# Side-chain changes in a minibinder for a winged helix protein

The target is a winged helix DNA-binding domain-containing protein from Actinomycetes: MFSCEFPKMSHPSKDLDTLIHPPLGFSLIAALCNLEDVDLRFLADLLEVGDSILSQTLAAMRDAGLVEVHEESAGRRNRTWVGVTDEGRRAFNRHVEALREIIASGT

The starting design is a helical minibinder of 94 residues: SEAIAIAAYLIVKIGKLLPKIRRDIEEVRRTGDNEEGQRVLDALRRTRRAIRNLLENLRNIPGSDRERRALRRQLRRTERLIREIRRVRRANAQ

The two are predicted to dock like this:
């Protein structure tokens, strides 16, 4: 039974966000929603992750419109700043609501 | 509730972060590195703001007393570290 093609499969439509669902993605957005704009070094220290993995995750989230990444040209040791967008906050809230619904269903 | 779970998670992360920042303060004291001192102060101010935001998120949430008490303890720790790095920076500027 392979009549359903993968490219045509829609997400389950239950608001689980594929960028936020992984543990690092969830941690990142949760932190940014409560920390405002932070520099990259601070975020890496807080989340206890390597710079390479953090940068990859942030790039994906930026491309999806969930975060903003800004580089400052002068005066600071860490010149990359990260903040969550309004869309990122909404995506996080939808993701949490979807998780709550899954837990409530008992499945 | 959602707010309690998020607060509990971040309480743990902040609790691990603050000892690391204390070590950074000692390094600034030893080296006199003013740019690093500013970075440490900025990190502490952001941590303080985060704790205040979490307390506000919990203000009217039933069952959040444990989390609010923990956040207030972390706020006091953060404020002490802010005072400490400011003293270190004044001493280094002399």
């Amino acid at each position: 039974m392979f009549s359903c093609e993968f490219p045509k499969m829609s997400h389950p439509s239950k608001d689980l966000d594929t960028l936020i669902h992984p543990p690092l993605g969830f941690s990142l957005i949760a932190a940014l929603c409560n920390l405002e704009d932070v520099d990259l070094r601070f975020l890496a220290d807080l989340l206890e992750v390597g710079d390479s993995i953090l940068s990859q995750t942030l790039a994906a989230m930026r491309d999806a419109g969930l975060v903003e990444v800004h580089e400052e040209s002068a005066g600071r040791r860490n010149r990359t700043w990260v903040g969550v967008t309004d869309e990122g906050r909404r995506a996080f809230n939808r993701h949490v609501e979807a998780l709550r619904e899954i837990i409530a269903s008992g499945t | 509730s959602e707010a309690i779970a998020i607060a509990a998670y971040l309480i743990v992360k902040i609790g691990k972060l603050l000892p690391k920042i204390r070590r950074d303060i000692e390094e600034v004291r030893r080296t006199g590195d003013n740019e690093e001192g500013q970075r440490v102060l900025d990190a502490l101010r952001r941590t303080r703001r985060a704790i205040r935001n979490l307390l506000e998120n919990l203000r009217n949430i039933p069952g959040s007393d444990r989390e609010r008490r923990a956040l207030r303890r972390q706020l006091r720790r953060t404020e002490r570290l802010i005072r400490e790095i400011r003293r270190v920076r004044r001493a280094n500027a002399q």

All structures and binding outcomes described here come from computation, not from measurement.

The site centers on a largely nonpolar patch formed by target Ala30, Ala31, Leu35, Phe42 and Leu46, with the polar Asn34 alongside. Around it the target presents acidic residues, including Glu36, Asp45 and Glu48, and basic ones, including Arg41, Arg76, Arg77 and Arg79. The binder meets this surface with its first two helices, and its N-terminal end reaches target Val96. Each candidate is made from, and compared with, the best design so far, called the reference.

Candidate 1. In the K16R variant, the predicted association with the target is stronger than in the starting design. Binder Lys16, on the first helix, forms a salt bridge with target Glu48. Arginine keeps that bridge and also rests against the glutamate, while binder Glu35 picks up a contact with target Arg77. The broad guanidinium group probably covers its acidic partner better than the small amino group of lysine does. K16R is carried forward.

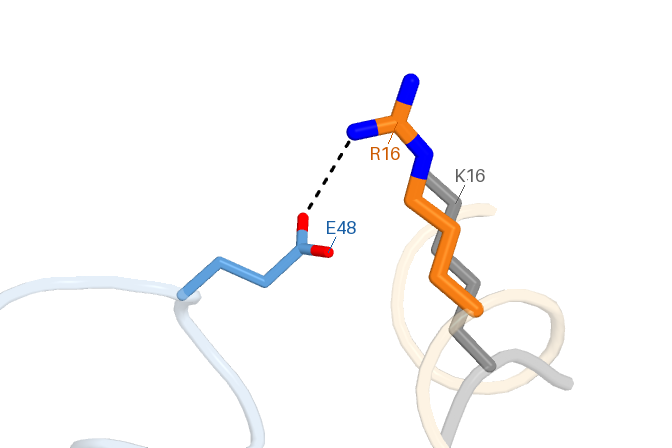
K16R beside target Glu48, with the old side chain in gray, the new one in orange and the target residue in blue. These views use one predicted model apiece and draw its polar contacts as dashes; only those that persist from model to model count as bonds in the text.

Candidate 2. With I14L and L54Y, the modelled complex seems far more loosely bound. In the reference, binder Ile14 on the first helix only grazes target Leu46, and Leu54 on the second lies against target Asn34. The variant cannot be placed reliably on the target, so there are no new contacts to inspect. A tyrosine may be too bulky at position 54, but either mutation could be responsible, and neither is kept.

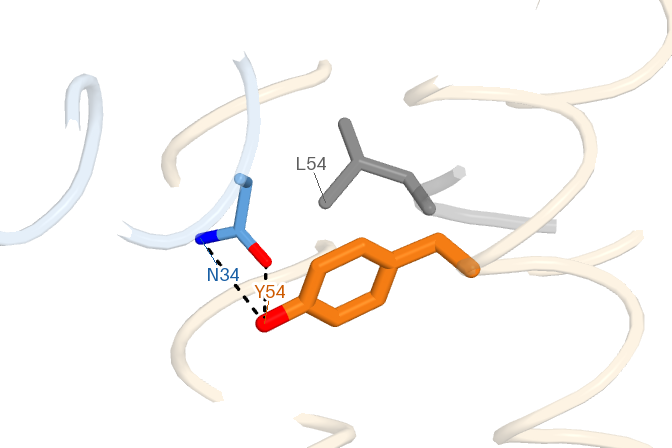
L54Y, shown with target Asn34.

Candidate 3. With K13Y and I14M, the binder is predicted to grip the target far worse. Both mutations lie on the first helix, where Lys13 pairs with target Glu48 and Ile14 sits at the edge of target Leu46. Again, no trustworthy binding arrangement emerges. Tyrosine cannot supply the positive charge for that salt bridge, which is a plausible cost, although the flexible methionine may contribute too. The reference stands.

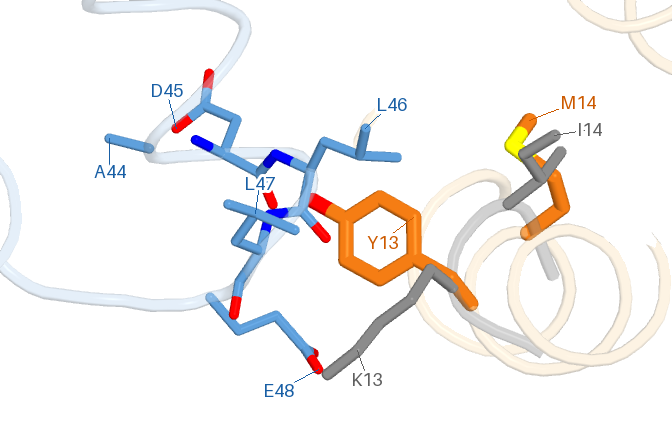
K13Y and I14M, laid onto the earlier design's pose, with target Ala44, Asp45, Leu46, Leu47 and Glu48.

Candidate 4. The sequence containing R49P and N57E is expected to bind more loosely. On the binder's second helix, Arg49 forms a salt bridge with target Glu36, and Asn57 hydrogen-bonds to target Asn34. Pro49 has no lasting contact, and Glu57 hardly reaches Asn34. Binder Asn53 also loses its hydrogen bond to the Asn34 backbone, and binder Glu35 no longer rests on target Arg77. Proline lacks the amide hydrogen that a helix relies on, so local distortion is a reasonable suspicion, though the mutations are not tested separately. Both are dropped.

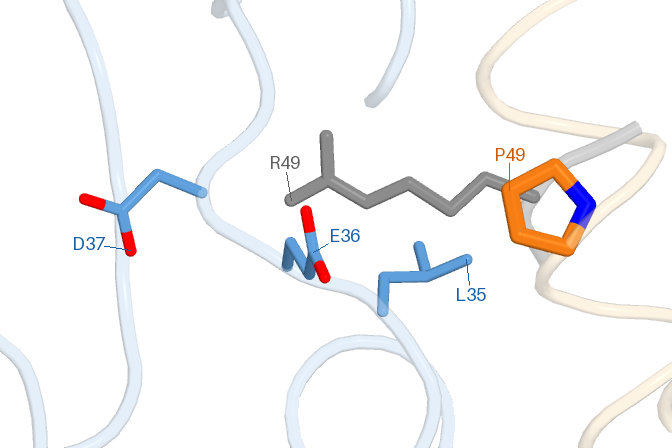
R49P near target Leu35, Glu36 and Asp37.

Candidate 5. Together, L10F and A50L seem to enhance predicted affinity greatly. On the first helix, binder Leu10 touches target Ala31 and Asn34, whereas Phe10 spans Ala30, Ala31 and Leu46. On the second, binder Ala50 touches only target Leu35, whereas Leu50 reaches Leu46 as well. Nearby contacts shift: binder Asn53 settles against target Asn34 as binder Leu54 leaves it, and binder Arg46 loses a salt bridge with target Asp39. The larger hydrophobic side chains probably fill the central patch more completely and shield it from water. Credit belongs to the pair, and both join K16R in the reference.

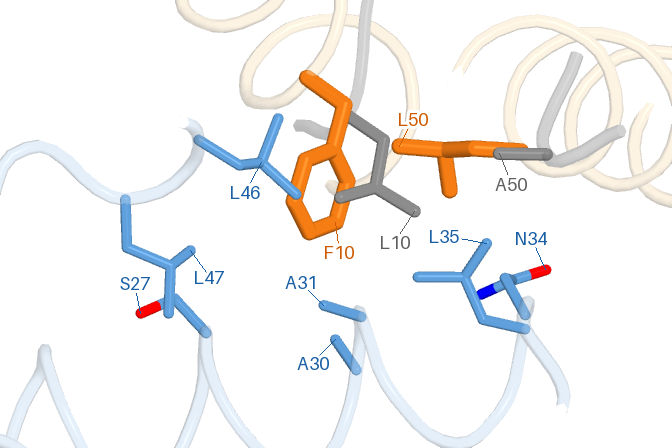
L10F and A50L among target residues including Ala30, Ala31, Asn34, Leu35 and Leu46.

Candidate 6. In the N53Y variant, computed binding is weaker than in the reference. Binder Asn53, on the second helix, lies against target Asn34 and hydrogen-bonds to its backbone. Tyrosine still touches and hydrogen-bonds to Asn34, but the backbone bond is gone. Binder Asn57 also loses its hydrogen bond to that residue, and binder Leu50 comes off target Leu35. A new salt bridge from binder Glu36 to target Arg77 evidently does not compensate. A compact amide appears to fit here better than a long aromatic side chain, and Asn53 stays.

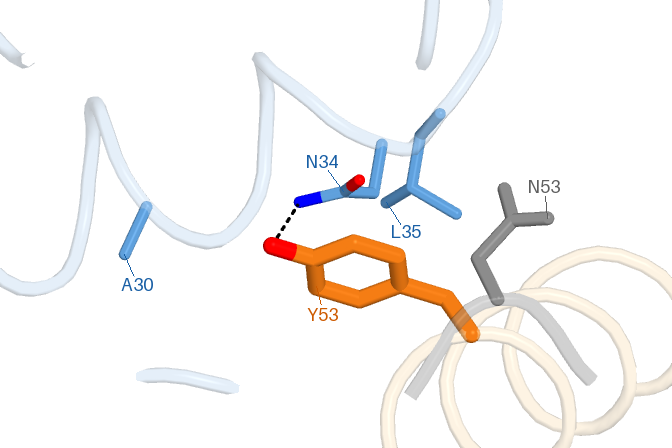
N53Y with target Ala30, Asn34 and Leu35.

Candidate 7. With R68K, the modelled complex seems about as tightly bound as the reference. Position 68 is on the binder's third helix, and neither arginine nor lysine makes a persistent contact with the target from there. A swap that preserves charge away from the interface would be expected to matter little. It is not adopted.

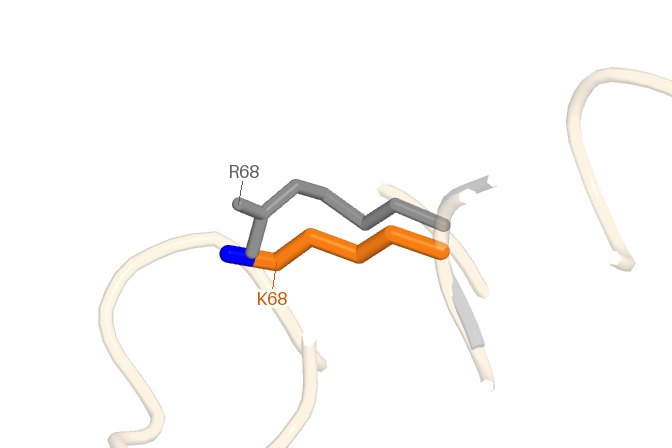
R68K, with no target residue close enough to be drawn.

Candidate 8. With N57T, the binder's predicted grip is about the same. Binder Asn57 hydrogen-bonds to target Asn34, while the shorter threonine only brushes it. That bond apparently adds little, perhaps because water can satisfy the same polar groups when they are apart. A hydrogen bond seen in a model need not be one on which binding depends. The reference keeps Asn57.

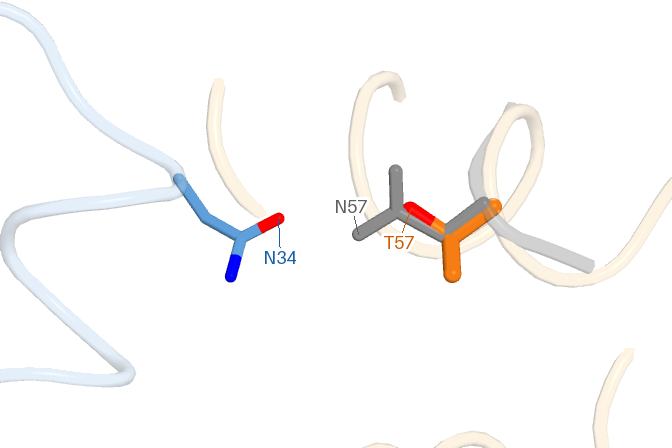
N57T next to target Asn34.

Candidate 9. The sequence containing D24E and L50H is predicted to bind more loosely. On the first helix, binder Asp24 scarcely reaches target Arg41; the longer Glu24 forms a salt bridge with it but also lies near the like-charged target Asp45. At binder position 50, histidine keeps the contact with target Leu35, touches Ala31 and hydrogen-bonds to Asn34, yet gives up Leu46. Binder Phe10 gains contacts with target Ser27 and Leu47. Burying a polar ring in a nonpolar patch may cost more than these additions return, though repulsion at position 24 could also matter. Neither mutation is kept.

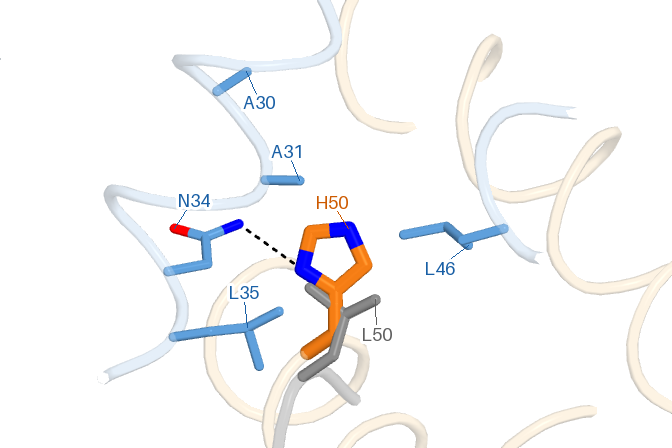
L50H among target Ala30, Ala31, Asn34, Leu35 and Leu46.

Candidate 10. E35P seems to leave computed affinity essentially intact. Binder Glu35 leans on Arg76 in a target loop, and proline makes no regular contact in its place. Position 35 is at the beginning of the second helix, where proline is generally much easier to accommodate than in later turns. That may explain the tolerance, and the lost contact appears dispensable. The reference is unchanged.

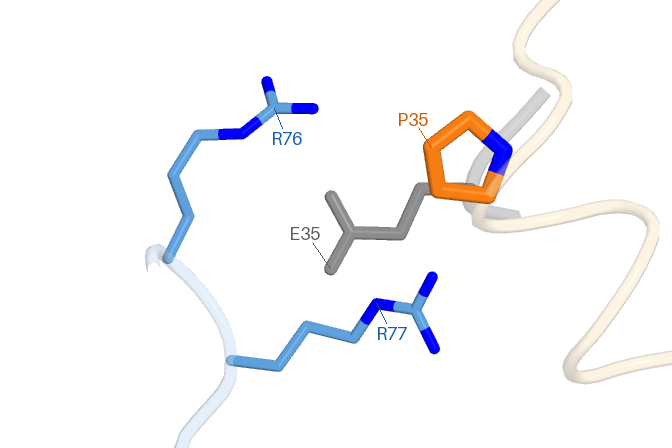
E35P near target Arg76 and Arg77.

Candidate 11. In the R46A variant, the predicted association is stronger than in the reference. Binder Arg46, midway along the second helix, lies against target Val38, Phe42 and Trp81 and hydrogen-bonds to the backbone of Asp37. Alanine retains only the Phe42 contact. Elsewhere, binder Glu35 gains a hydrogen bond to the backbone of target Arg76, and binder Arg39 meets target Arg79. Binder Tyr9 loses its hydrogen bond to target Ser27, and binder Leu50 its contact with target Leu35. The contacts alone do not explain the gain; possibly a long, charged side chain is costly to confine here. R46A is carried forward.

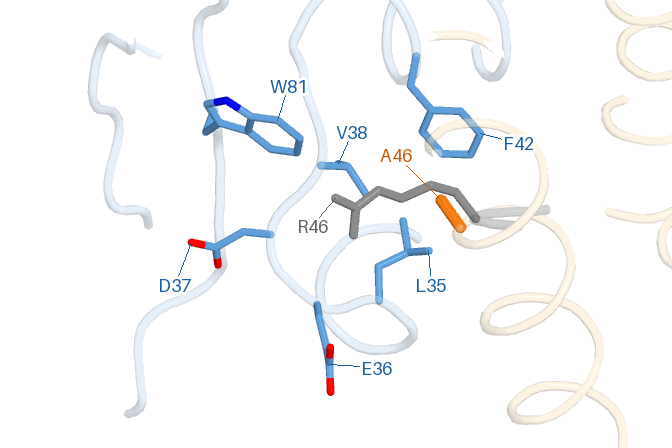
R46A with target Leu35, Glu36, Asp37, Val38, Phe42 and Trp81.

Candidate 12. With E35L, the complex seems about as tightly bound in the prediction. Binder Glu35 now rests on target Gly75 and Arg76, hydrogen-bonds to the Arg76 backbone and forms a salt bridge with Arg77. Leucine merely skims target Ala74 and Arg77, while binder Asp24 gains a salt bridge with target Arg41. Either that bridge offsets the loss or the loop contacts are worth little. Glu35 remains.

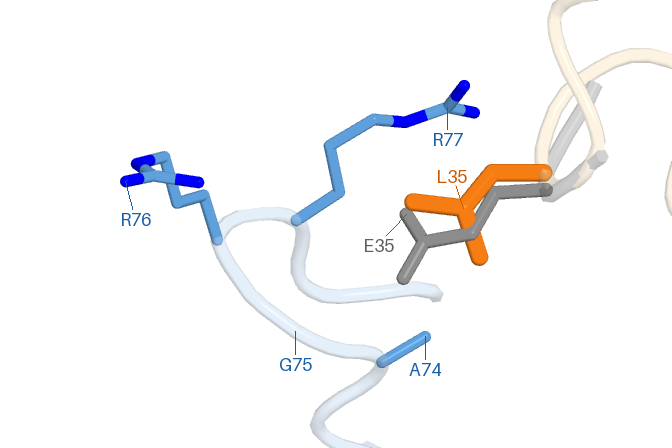
E35L beside target Ala74, Gly75, Arg76 and Arg77.

Candidate 13. With D42P and N57E, the binder is expected to grip the target worse. Binder Asp42 forms a salt bridge with target Arg79, whereas proline finds no stable partner, and Glu57 again fails to keep the hydrogen bond to target Asn34. Other contacts rearrange, with binder Arg39 pairing with target Asp39 and binder Lys20 no longer lying against target Asp45. Since threonine gives up the Asn34 bond without evident cost, a proline inside the second helix is the likelier culprit, although glutamate could carry its own penalty. Both mutations are discarded.

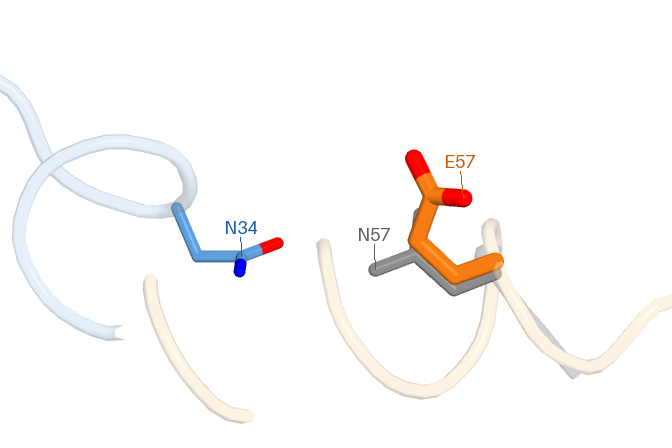
N57E, shown with target Asn34.

Candidate 14. The sequence containing D33E is computed to bind with roughly unchanged tightness. Binder Asp33, in the loop before the second helix, forms salt bridges with target Arg76 and Arg77. Glutamate has the same charge but holds neither, and binder Glu35 loses its bridge to Arg77 too. These pairings probably contribute little, as is common for charges on exposed loops. The mutation is not retained.

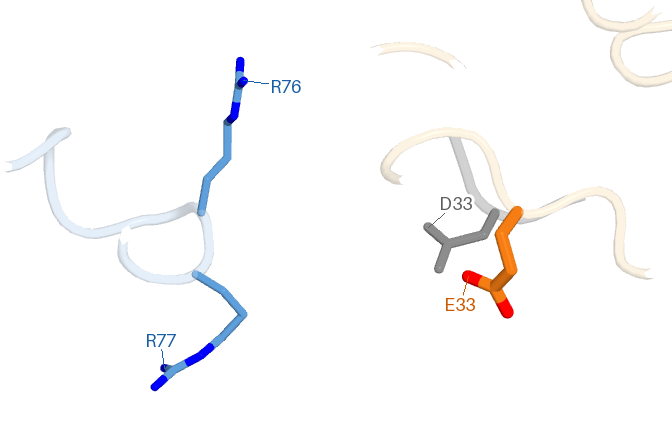
D33E near target Arg76 and Arg77.

Candidate 15. R49M with N57D seems to leave predicted affinity about where it is. Binder Arg49 lies along target Leu35 and Glu36 and forms a salt bridge with the latter. Methionine preserves the packing without the charge, while Asp57 loses the hydrogen bond to target Asn34. Both polar interactions thus appear expendable, which suggests that the decline in candidate 4 owes more to proline than to the missing salt bridge. The reference stays as it is.

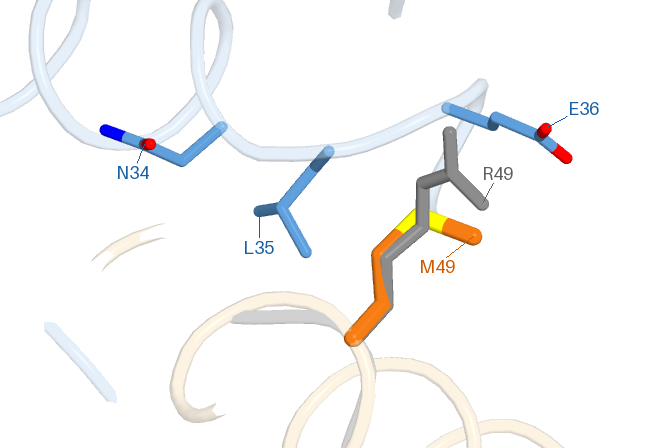
R49M alongside target Asn34, Leu35 and Glu36.

Candidate 16. In the E35D variant, modelled binding is about as strong as in the reference. Shortening binder Glu35 by one methylene group reduces its interactions with target Gly75, Arg76 and Arg77 to a glancing touch on Arg77. Proline, leucine and aspartate all give similar outcomes here, so neither charge nor reach appears important. E35D is not carried forward.

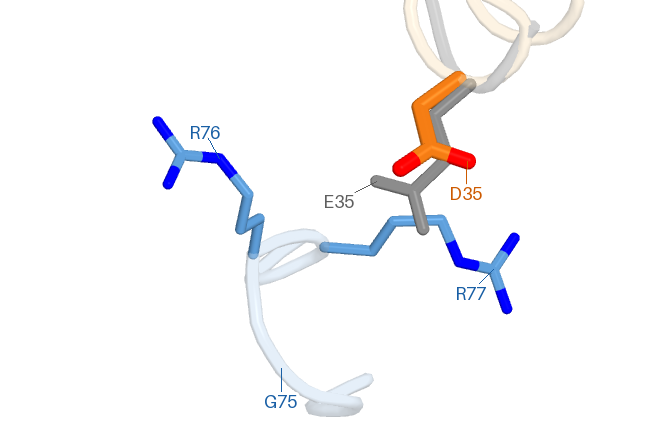
E35D with target Gly75, Arg76 and Arg77.

Candidate 17. With T47M and N53L, the predicted complex seems far more loosely bound. On the second helix, binder Thr47 only just reaches target Phe42, and methionine makes fuller contact. Leu53 still lies against target Asn34, but its side chain cannot hydrogen-bond to the backbone as Asn53 does. Binder Lys20 also loses its salt bridge with target Asp45, although binder Tyr9 regains its bond to target Ser27. Loss of the backbone bond echoes candidate 6 and may be part of the cause, but crowding by methionine could contribute as well. Neither mutation is kept.

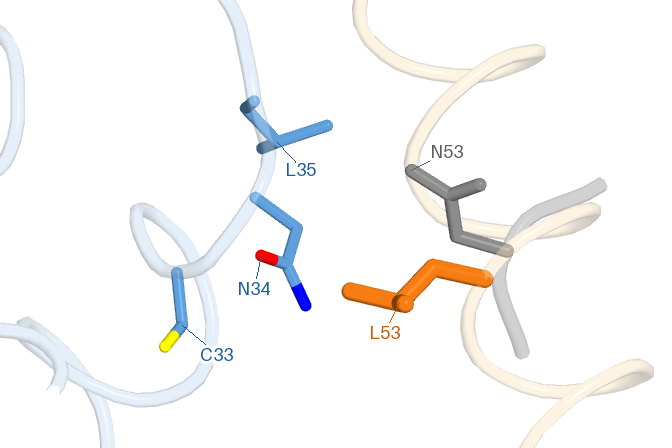
N53L beside target Cys33, Asn34 and Leu35.

Candidate 18. With E2I, the binder is predicted to grip about as well as the reference. Binder Glu2, at the start of the first helix, touches target Val96 and forms a salt bridge with Arg100. Isoleucine instead nestles against target Val96, Leu99, Arg100 and Ile103. The added hydrophobic contact may roughly balance the lost charge pair. Glu2 stays.

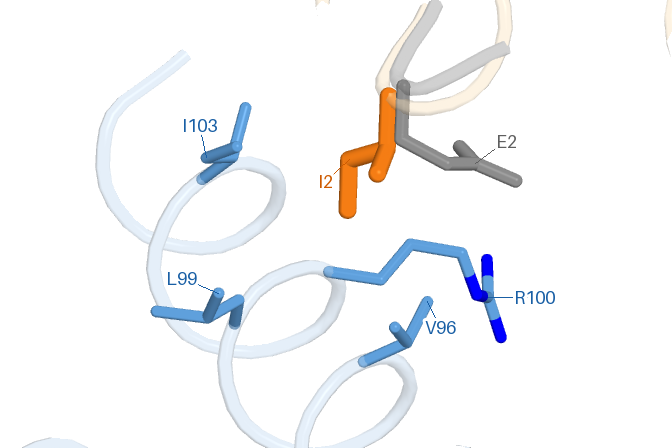
E2I among target Val96, Leu99, Arg100 and Ile103.

Candidate 19. The sequence containing R39I is expected to bind with much the same tightness. Binder Arg39, on the second helix, rests against target Arg41 and Arg79 despite sharing their charge. Isoleucine keeps those contacts, adds target Arg77 and removes the close positive charge beside Arg41. Salt bridges also appear from binder Asp24, Glu35 and Glu36 to target Arg41, Arg76 and Arg77, respectively. These changes look favorable, so the contacts do not explain the level outcome. The reference keeps Arg39.

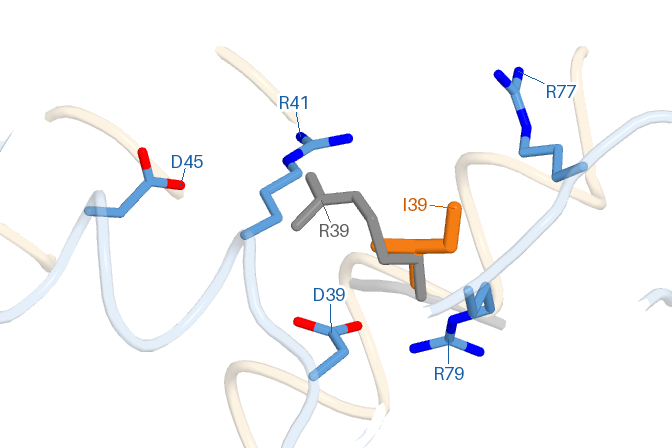
R39I with target Asp39, Arg41, Asp45, Arg77 and Arg79.

The best design overall carries K16R, L10F, A50L and R46A, and is predicted to bind far better than the start: SEAIAIAAYFIVKIGRLLPKIRRDIEEVRRTGDNEEGQRVLDALRATRRLIRNLLENLRNIPGSDRERRALRRQLRRTERLIREIRRVRRANAQ

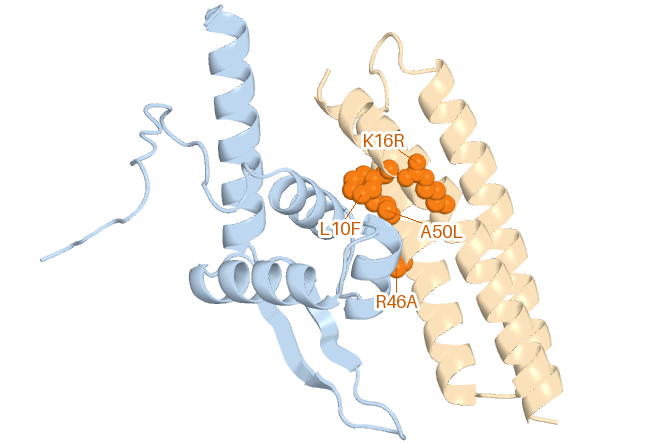
The whole final complex, with the target in pale blue, the binder in pale orange and the side chains that differ from the start as orange spheres.

For this target, the predictions favor substantial hydrophobic side chains over the central patch. Binder Phe10 covers target Ala30, Ala31 and Leu46, and binder Leu50 meets Asn34 and Leu46, with the unvaried binder Leu17 lying against Phe42, Asp45 and Leu46. Beside this core, they favor a small alanine over arginine at position 46, facing target Phe42, and an asparagine at 53 that can hydrogen-bond to the backbone of target Asn34. Positive charge suits the approach to target Glu48, with arginine preferred at binder position 16 and, less certainly, lysine worth keeping at 13.

The predictions tolerate the substitutions tried at binder positions 2, 33, 35, 39 and 68, as well as methionine at 49 and threonine or aspartate at 57. They disfavor tyrosine at 53. On the evidence of paired mutations only, they also argue against proline inside the second helix, glutamate at 57, a polar ring at 50, tyrosine at 13 or 54 combined with a change at 14, and methionine at 47 combined with leucine at 53.